User: The target is a PIN domain-containing protein from Cyanophyceae.

Target sequence: MDNKPPIKVIIDTNLWISFLIGKQLAGLKYLLIEKTLVPIFSPQLLNEINLVTKRPKLQKHFSQRKVQELLELLSIIGLCIEALR

Starting binder sequence: MSIFAKVFLEFLLRVIKYVNNEKLDEDYKRKQEKYKDFTVRYEFNKKDGSLEMSLRKKGDEYVPVAKLTRQKDGSFIVIFTSDFSLDEILKEQ

Backbone model:
Amino acid sequence: MDNKPPIKVIIDTNLWISFLIGKQLAGLKYLLIEKTLVPIFSPQLLNEINLVTKRPKLQKHFSQRKVQELLELLSIIGLCIEALR
Amino acid sequence: MSIFAKVFLEFLLRVIKYVNNEKLDEDYKRKQEKYKDFTVRYEFNKKDGSLEMSLRKKGDEYVPVAKLTRQKDGSFIVIFTSDFSLDEILKEQ
Repeated sequence: MDNKPPIKVIIDTNLWISFLIGKQLAGLKYLLIEKTLVPIFSPQLLNEINLVTKRPKLQKHFSQRKVQELLELLSIIGLCIEALR
Repeated sequence: MSIFAKVFLEFLLRVIKYVNNEKLDEDYKRKQEKYKDFTVRYEFNKKDGSLEMSLRKKGDEYVPVAKLTRQKDGSFIVIFTSDFSLDEILKEQ
């Protein structure tokens, strides 16, 4: 764990949605939880994920519980940075 | 099934191996993996130490979609370099 440098990763809204739809989210979450990857995002990204995933055509692909669990994970382990003004 | 998430996770796993083991195979210079509807290309640039992933749909040119870069402080960052549309993501279902 502590012998390896973490890898910063910037994932946009649509790729997060692709993970929510697909079967690979668990694998990604494992890498985040063990701190192999450190997600970097803005508060605007979290808000966008929340809003876009509530669109009717997306809701049949994943539950809102799954979305909220992802957002909570990102808030706990990620590095939130404010976009430059 | 979301193929973009699969391909991106596989890229991240390759990135992790590269970062943890500086002894990469020579085939990391340029390697291709074929999928039903597209091809993935990985390229290592020895000048800057970057690793780039590109996608090509049949009949199209490669479009870069992810890049690993080594920062000056020695840390690594992976950035998306292309914007996937929601329509493209949903069509792969």

All structures and binding changes here are computed predictions, not measurements.

If we introduce Phe4His and Leu86Asp into the binder, should we expect it to improve?

Advisor: No, expect no meaningful change. Position 4, in the first helix, only grazes target Leu15 and Ser18 either way. In the second helix, Asp86 trades leucine's contacts with target Asn14 and Ile17 for a salt bridge to Arg55, possibly an even exchange. The starting design stays.

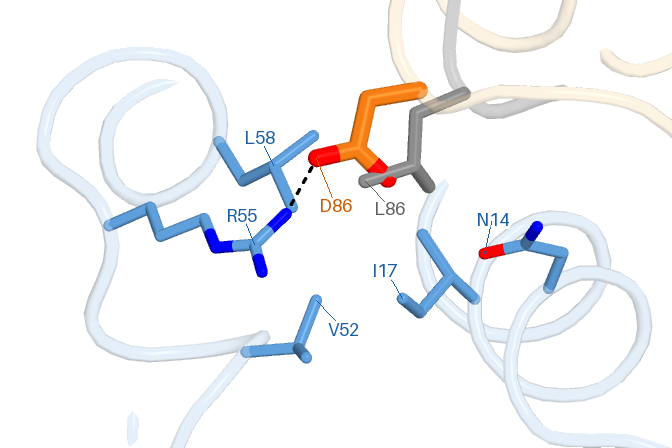
Leu86Asp near target Asn14, Ile17 and Arg55, with the old side chain gray, the new one orange and target residues blue. The close-ups each come from a single predicted structure, whose polar contacts are dashed; the text counts only contacts that most of the models share.

User: Any predicted binding penalty from Leu9Tyr, Val19Thr and Phe80Met?

Advisor: None; the prediction is a bonus. In the first helix, the larger Tyr9 keeps target Phe19, Gln24 and Gly27 and also reaches Leu28, while Thr19 adds a backbone hydrogen bond to target Lys4. Met80, in the fifth strand, still lies against target Ile11 and Leu15 and gains backbone bonds to Ile10 and Asp12, perhaps because its flexibility lets the strands close up. The credit can't be divided, and all three enter the best design so far.

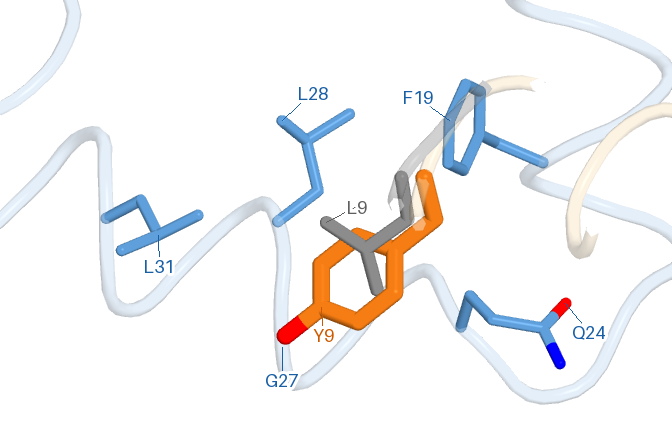
Leu9Tyr among target Phe19, Gln24, Gly27 and Leu28.

User: Would a Met80Arg and Leu90Met variant outcompete the best design so far?

Advisor: No, it is predicted to lose badly. Arg80 gains a salt bridge to target Asp12 but gives up both backbone bonds and the contacts with Ile11 and Leu15, a greasy spot that probably suits a charge poorly. Met90, in the second helix, keeps target Lys57 but loses Leu58 and His61.

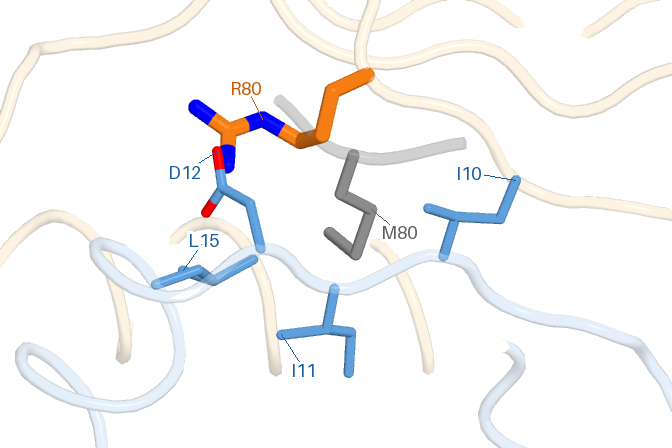
Met80Arg beside target Ile10, Ile11, Asp12 and Leu15.

User: What would you expect Phe4Met and Phe84Tyr to do to binding?

Advisor: Probably nothing. Met4 only skims the target, and loop residue 84 bonds to target Asn14 through its backbone, which tyrosine preserves. Binder Asp87 loses its salt bridge to target Lys57 at no evident cost.

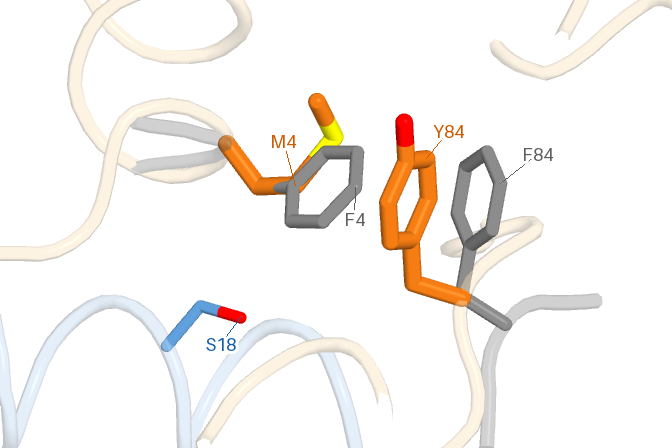
Phe84Tyr and Phe4Met, with target Ser18.

User: With Phe4Ile and Ser85Thr, should we expect an improvement?

Advisor: Yes, improvement is expected. Branched Ile4 settles against target Ser18, which phenylalanine only brushed, while loop position 85 stays marginal to target Asn14. Binder Gln93 also gains target Ile21 and His61. Snugger packing may explain the gain, though neither mutation is isolated. Both join the best design so far.

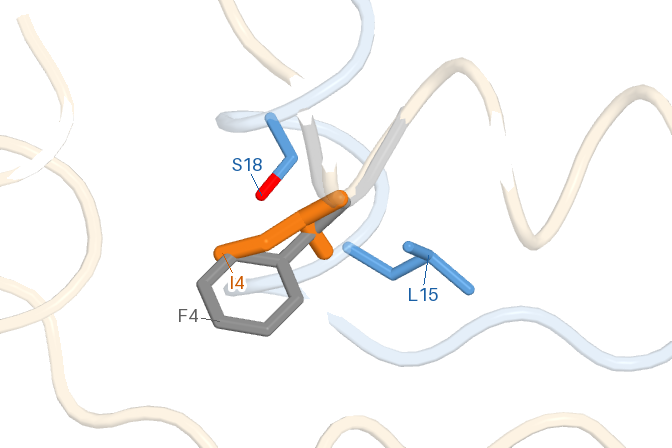
Phe4Ile beside target Leu15 and Ser18.

User: Do Ala5Gln, Phe76Gly and Phe84Met carry a predicted penalty?

Advisor: Yes, the model gives a penalty. Gln5, in the first helix, adds contacts with target Gly22 and Gln24, and Met84 keeps the backbone bond to Asn14. Gly76, in the fifth strand, still pairs with target Lys8 but has no side chain to cover hydrophobic Ile7, a plausible cost.

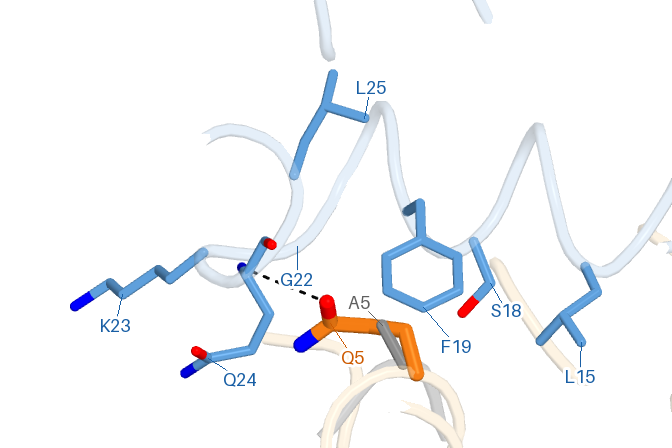
Ala5Gln near target Ser18, Phe19, Gly22 and Gln24.

User: Would Asn20Arg with Thr81Ser beat the best design so far?

Advisor: Plausibly not; they look evenly matched in the prediction. Arg20, in the first helix, adds a salt bridge to target Asp2 and hydrogen bonds to Lys4 and Thr36, and Ser81 bonds to target Asp12. Such polar links may gain little over contact with water.

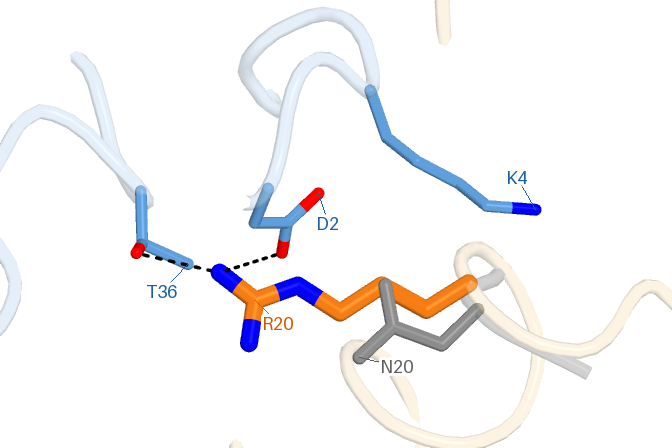
Asn20Arg with target Asp2, Lys4 and Thr36.

User: What do you expect from Asn20Arg paired with Phe76Tyr?

Advisor: Probably no change. Arg20 again bonds to target Thr36. Tyr76 keeps an aromatic ring on target Ile7 and the backbone bond to Lys8, so it seems a fair substitute.

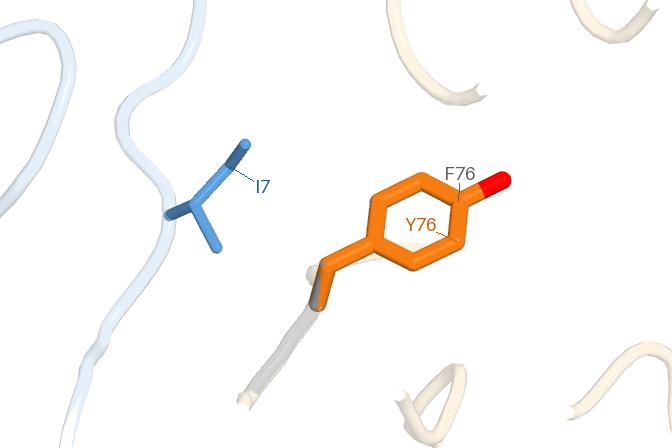
Phe76Tyr against target Ile7.

User: If we introduce Ser75Thr and Gln93Asn, should we expect better binding?

Advisor: No, expect much the same. Strand position 75 has no lasting target contact either way. The shorter Asn93, at the binder's tail, lets go of target Ile21 and His61, suggesting those contacts matter little.

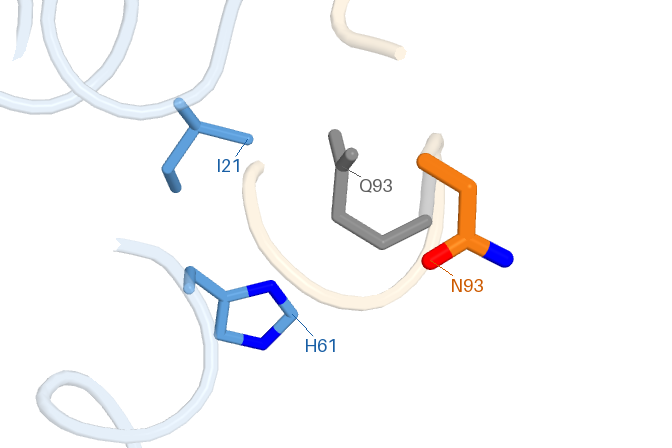
Gln93Asn near target Ile21 and His61.

User: Any predicted penalty from Phe76Lys and Asp87Thr?

Advisor: Yes, a large one is predicted. Charged Lys76 keeps the backbone bond but leaves target Ile7, and Thr87, in the second helix, loses the salt bridge to target Lys57. That bridge also vanished harmlessly with Phe4Met and Phe84Tyr, so I suspect the missing ring more.

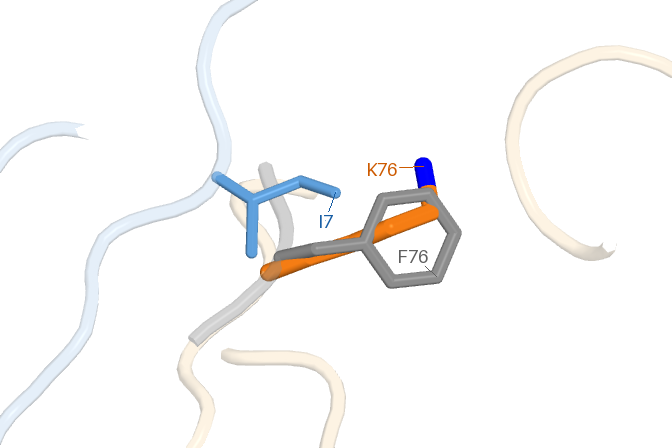
Phe76Lys beside target Ile7.

User: Would an Ile16Ser and Leu86Trp variant outcompete the best design so far?

Advisor: No, it is predicted to fall far behind. Small, polar Ser16 hardly reaches target Leu31, Thr36 and Leu37, where isoleucine anchors the first helix. Trp86 adds target Asn14 and Leu58 to Ile17 and Val52. Lost hydrophobic contact at 16 or excess bulk at 86 could be responsible.

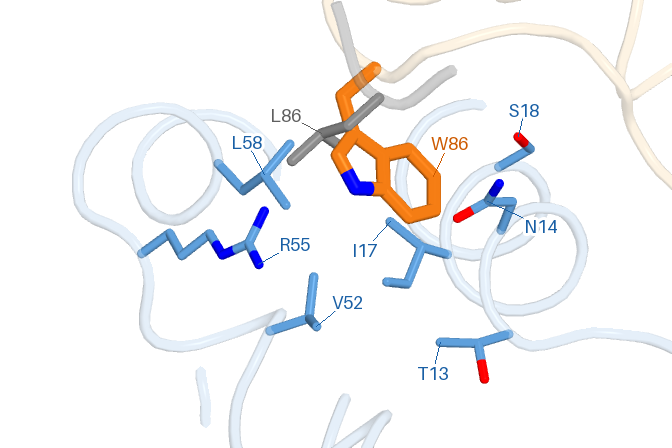
Leu86Trp among target Asn14, Ile17, Val52 and Leu58.

User: What should we expect Phe8Asn, Leu13Ala and Met80Tyr to do to binding?

Advisor: Probably weaken it greatly. In the first helix, Asn8 still meets target Leu15 and Phe19, but a polar amide likely replaces a ring poorly there. Ala13 loses a faint contact with target Leu31, and Tyr80 drops the backbone bond to Asp12.

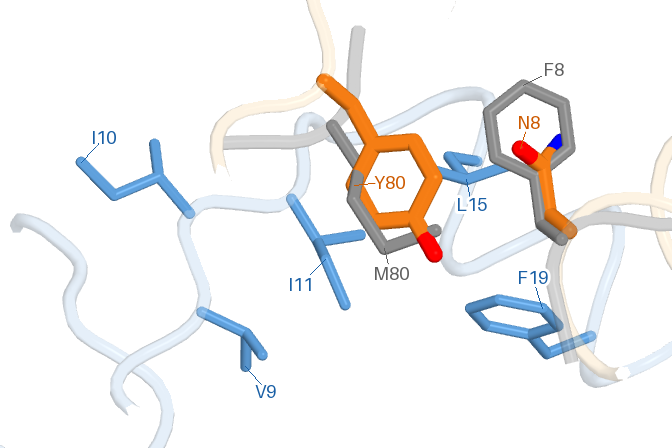
Met80Tyr and Phe8Asn near target Ile11, Leu15 and Phe19.

User: Should we expect Val78Ile, Ser82Asp and Ile89Tyr to improve the binder?

Advisor: No, expect a decline. Ile78, in the fifth strand, adds target Ile7, loop residue Asp82 adds a backbone bond to Asn14, and Tyr89, in the second helix, shifts from Asn14 to Ile21 and Leu58. However, binder Asp83 now sits near target Asp12 and binder Phe84 loses its bond to Asn14, so repulsion or a disturbed loop may outweigh the gains.

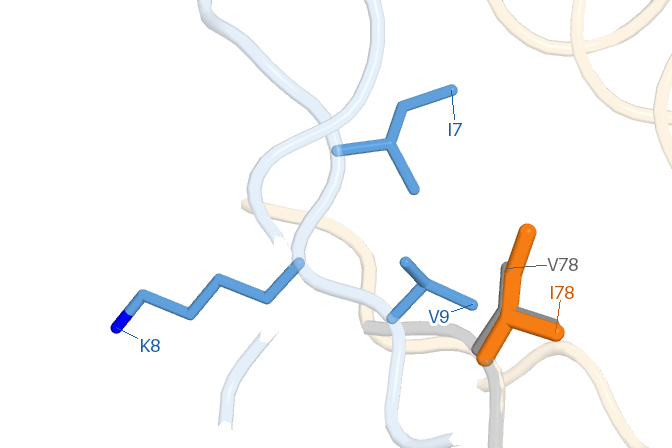
Val78Ile beside target Ile7, Lys8 and Val9.

User: Any predicted penalty from Ile16Val, Met80Tyr and Phe84Tyr?

Advisor: None is predicted, and no bonus either. Val16 retains only target Thr36 but stays hydrophobic. Tyr80 keeps target Leu15 and the backbone bond to Ile10, and Tyr84 keeps its bond to Asn14. This tolerance of Tyr80 points to Phe8Asn or Leu13Ala in the previous step involving it.

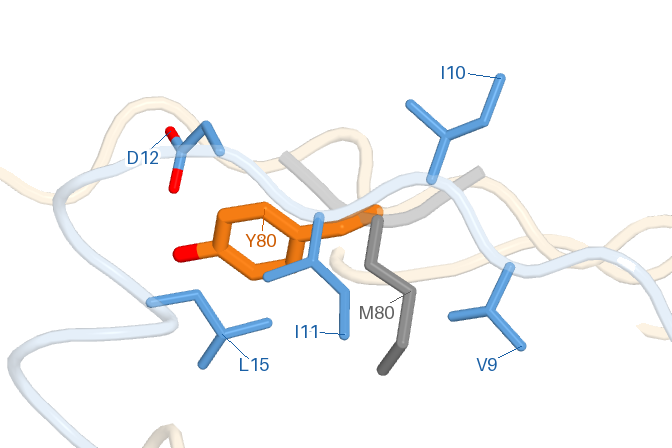
Met80Tyr near target Ile10, Asp12 and Leu15.

User: Would Lys6Arg, Phe84Leu and Thr85Asn together outdo the best design so far?

Advisor: No, the variant is predicted to lose. Arg6, in the first helix, keeps lysine's contacts with target Gln24, and positions 84 and 85 meet Asn14 as before. The binder's strand loses some contact with target Val9 and Ile10, but the mutated residues' own contacts don't explain the decline.

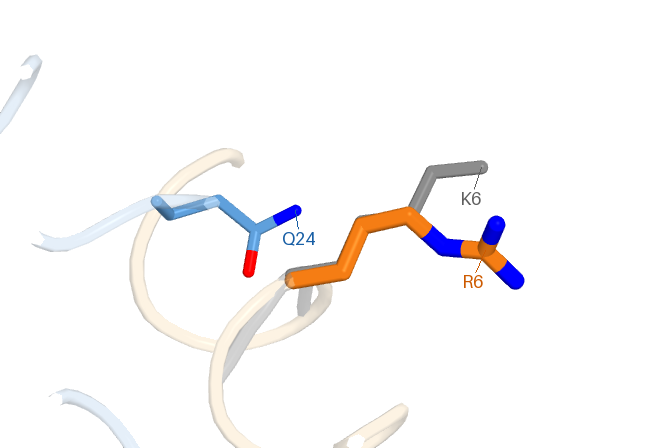
Lys6Arg beside target Gln24.

User: What effect on binding do you expect from Leu13Ile, Val78Gly and Ile89Val?

Advisor: Probably a weakening. Gly78 keeps its backbone bonds to target Lys8 and Ile10 but loses Val9, and glycine tends to loosen strands. Ile13 slips away from target Leu31, and Val89 moves from Asn14 to Ser18. Any of them could contribute.

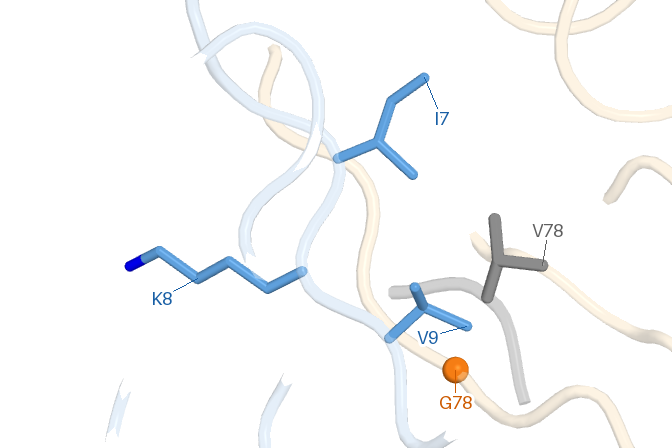
Val78Gly beside target Ile7, Lys8 and Val9.

User: If we introduce Ala5Val, Phe76Leu and Gln93Glu, should we expect a gain?

Advisor: No, expect a decline. Val5 still meets target Ser18 and Phe19, Leu76 still meets Ile7, and Glu93 loosens from Ile21 and His61. Binder Ile4 and Lys6 lose interactions, so valine may crowd the helix, or leucine may cover Ile7 less well than a ring.

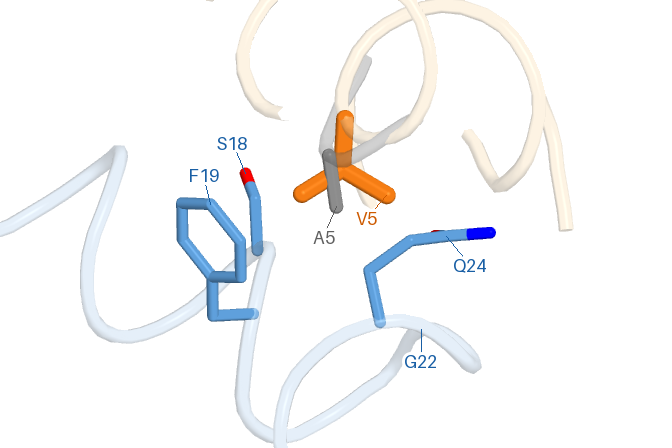
Ala5Val near target Ser18 and Phe19.

User: Is a penalty predicted for Asn20Arg with Asp87Glu?

Advisor: No penalty is predicted, nor any bonus. Glu87 preserves the charge and the salt bridge to target Lys57. Arg20 reaches target Asp2, Lys4 and Thr36, again without apparent benefit.

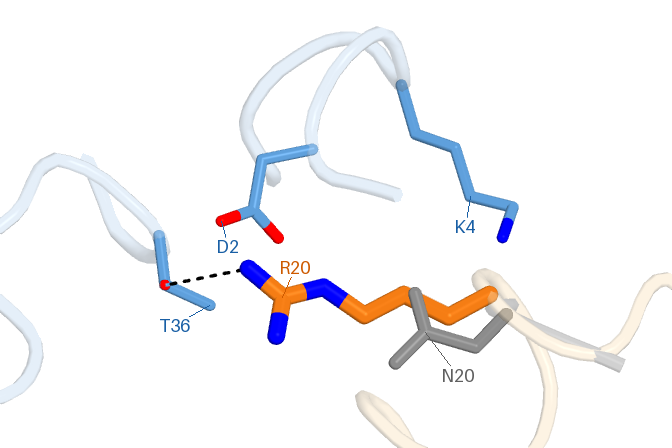
Asn20Arg near target Asp2, Lys4 and Thr36.

User: Would an Ile16Ala, Ile79Val and Met80Arg variant outcompete the best design so far?

Advisor: No, it is predicted to lose by a wide margin. Val79 keeps the strand's contact with target Ile10, but Ala16 loses Thr36 and Leu37. Arg80 again swaps backbone pairing and hydrophobic contact for a salt bridge to target Asp12. Both losses probably matter.

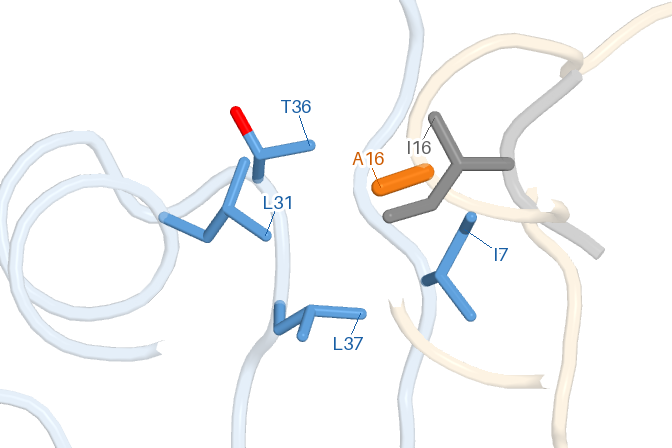
Ile16Ala near target Leu31, Thr36 and Leu37.

User: Which design comes out best, and what does this target want?

Advisor: The best carries Phe4Ile, Leu9Tyr, Val19Thr, Phe80Met and Ser85Thr. It is predicted to bind far better than the start, with a confidently modelled interface.

Final sequence: MSIIAKVFYEFLLRVIKYTNNEKLDEDYKRKQEKYKDFTVRYEFNKKDGSLEMSLRKKGDEYVPVAKLTRQKDGSFIVIMTSDFTLDEILKEQ

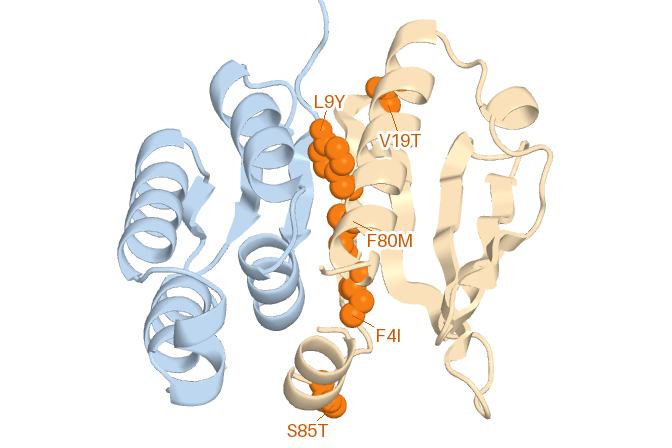
The final complex, with the target pale blue, the binder pale orange and side chains that differ from the start as orange spheres.

The predictions favor a binder strand whose positions 76, 78 and 80 pair with the target's backbone at Lys8, Ile10 and Asp12. They prefer an aromatic ring at 76 over target Ile7, valine at 78, and a large uncharged residue such as methionine at 80.

On the binder's first helix, they favor isoleucine at 4, small alanine at 5, rings at 8 and 9 around target Phe19, and a branched hydrophobic residue at 16 facing target Leu31, Thr36 and Leu37. On the second helix, Leu86 and Leu90 supply packing, though 86 tolerates aspartate in the starting design.

Since mutations come in groups, these preferences are inferences. The predictions argue against charge at 76 or 80, glycine in the pairing strand, and small or polar residues at 8 and 16, while extra polar bonds at the rim, as from Arg20, bring no expected gain.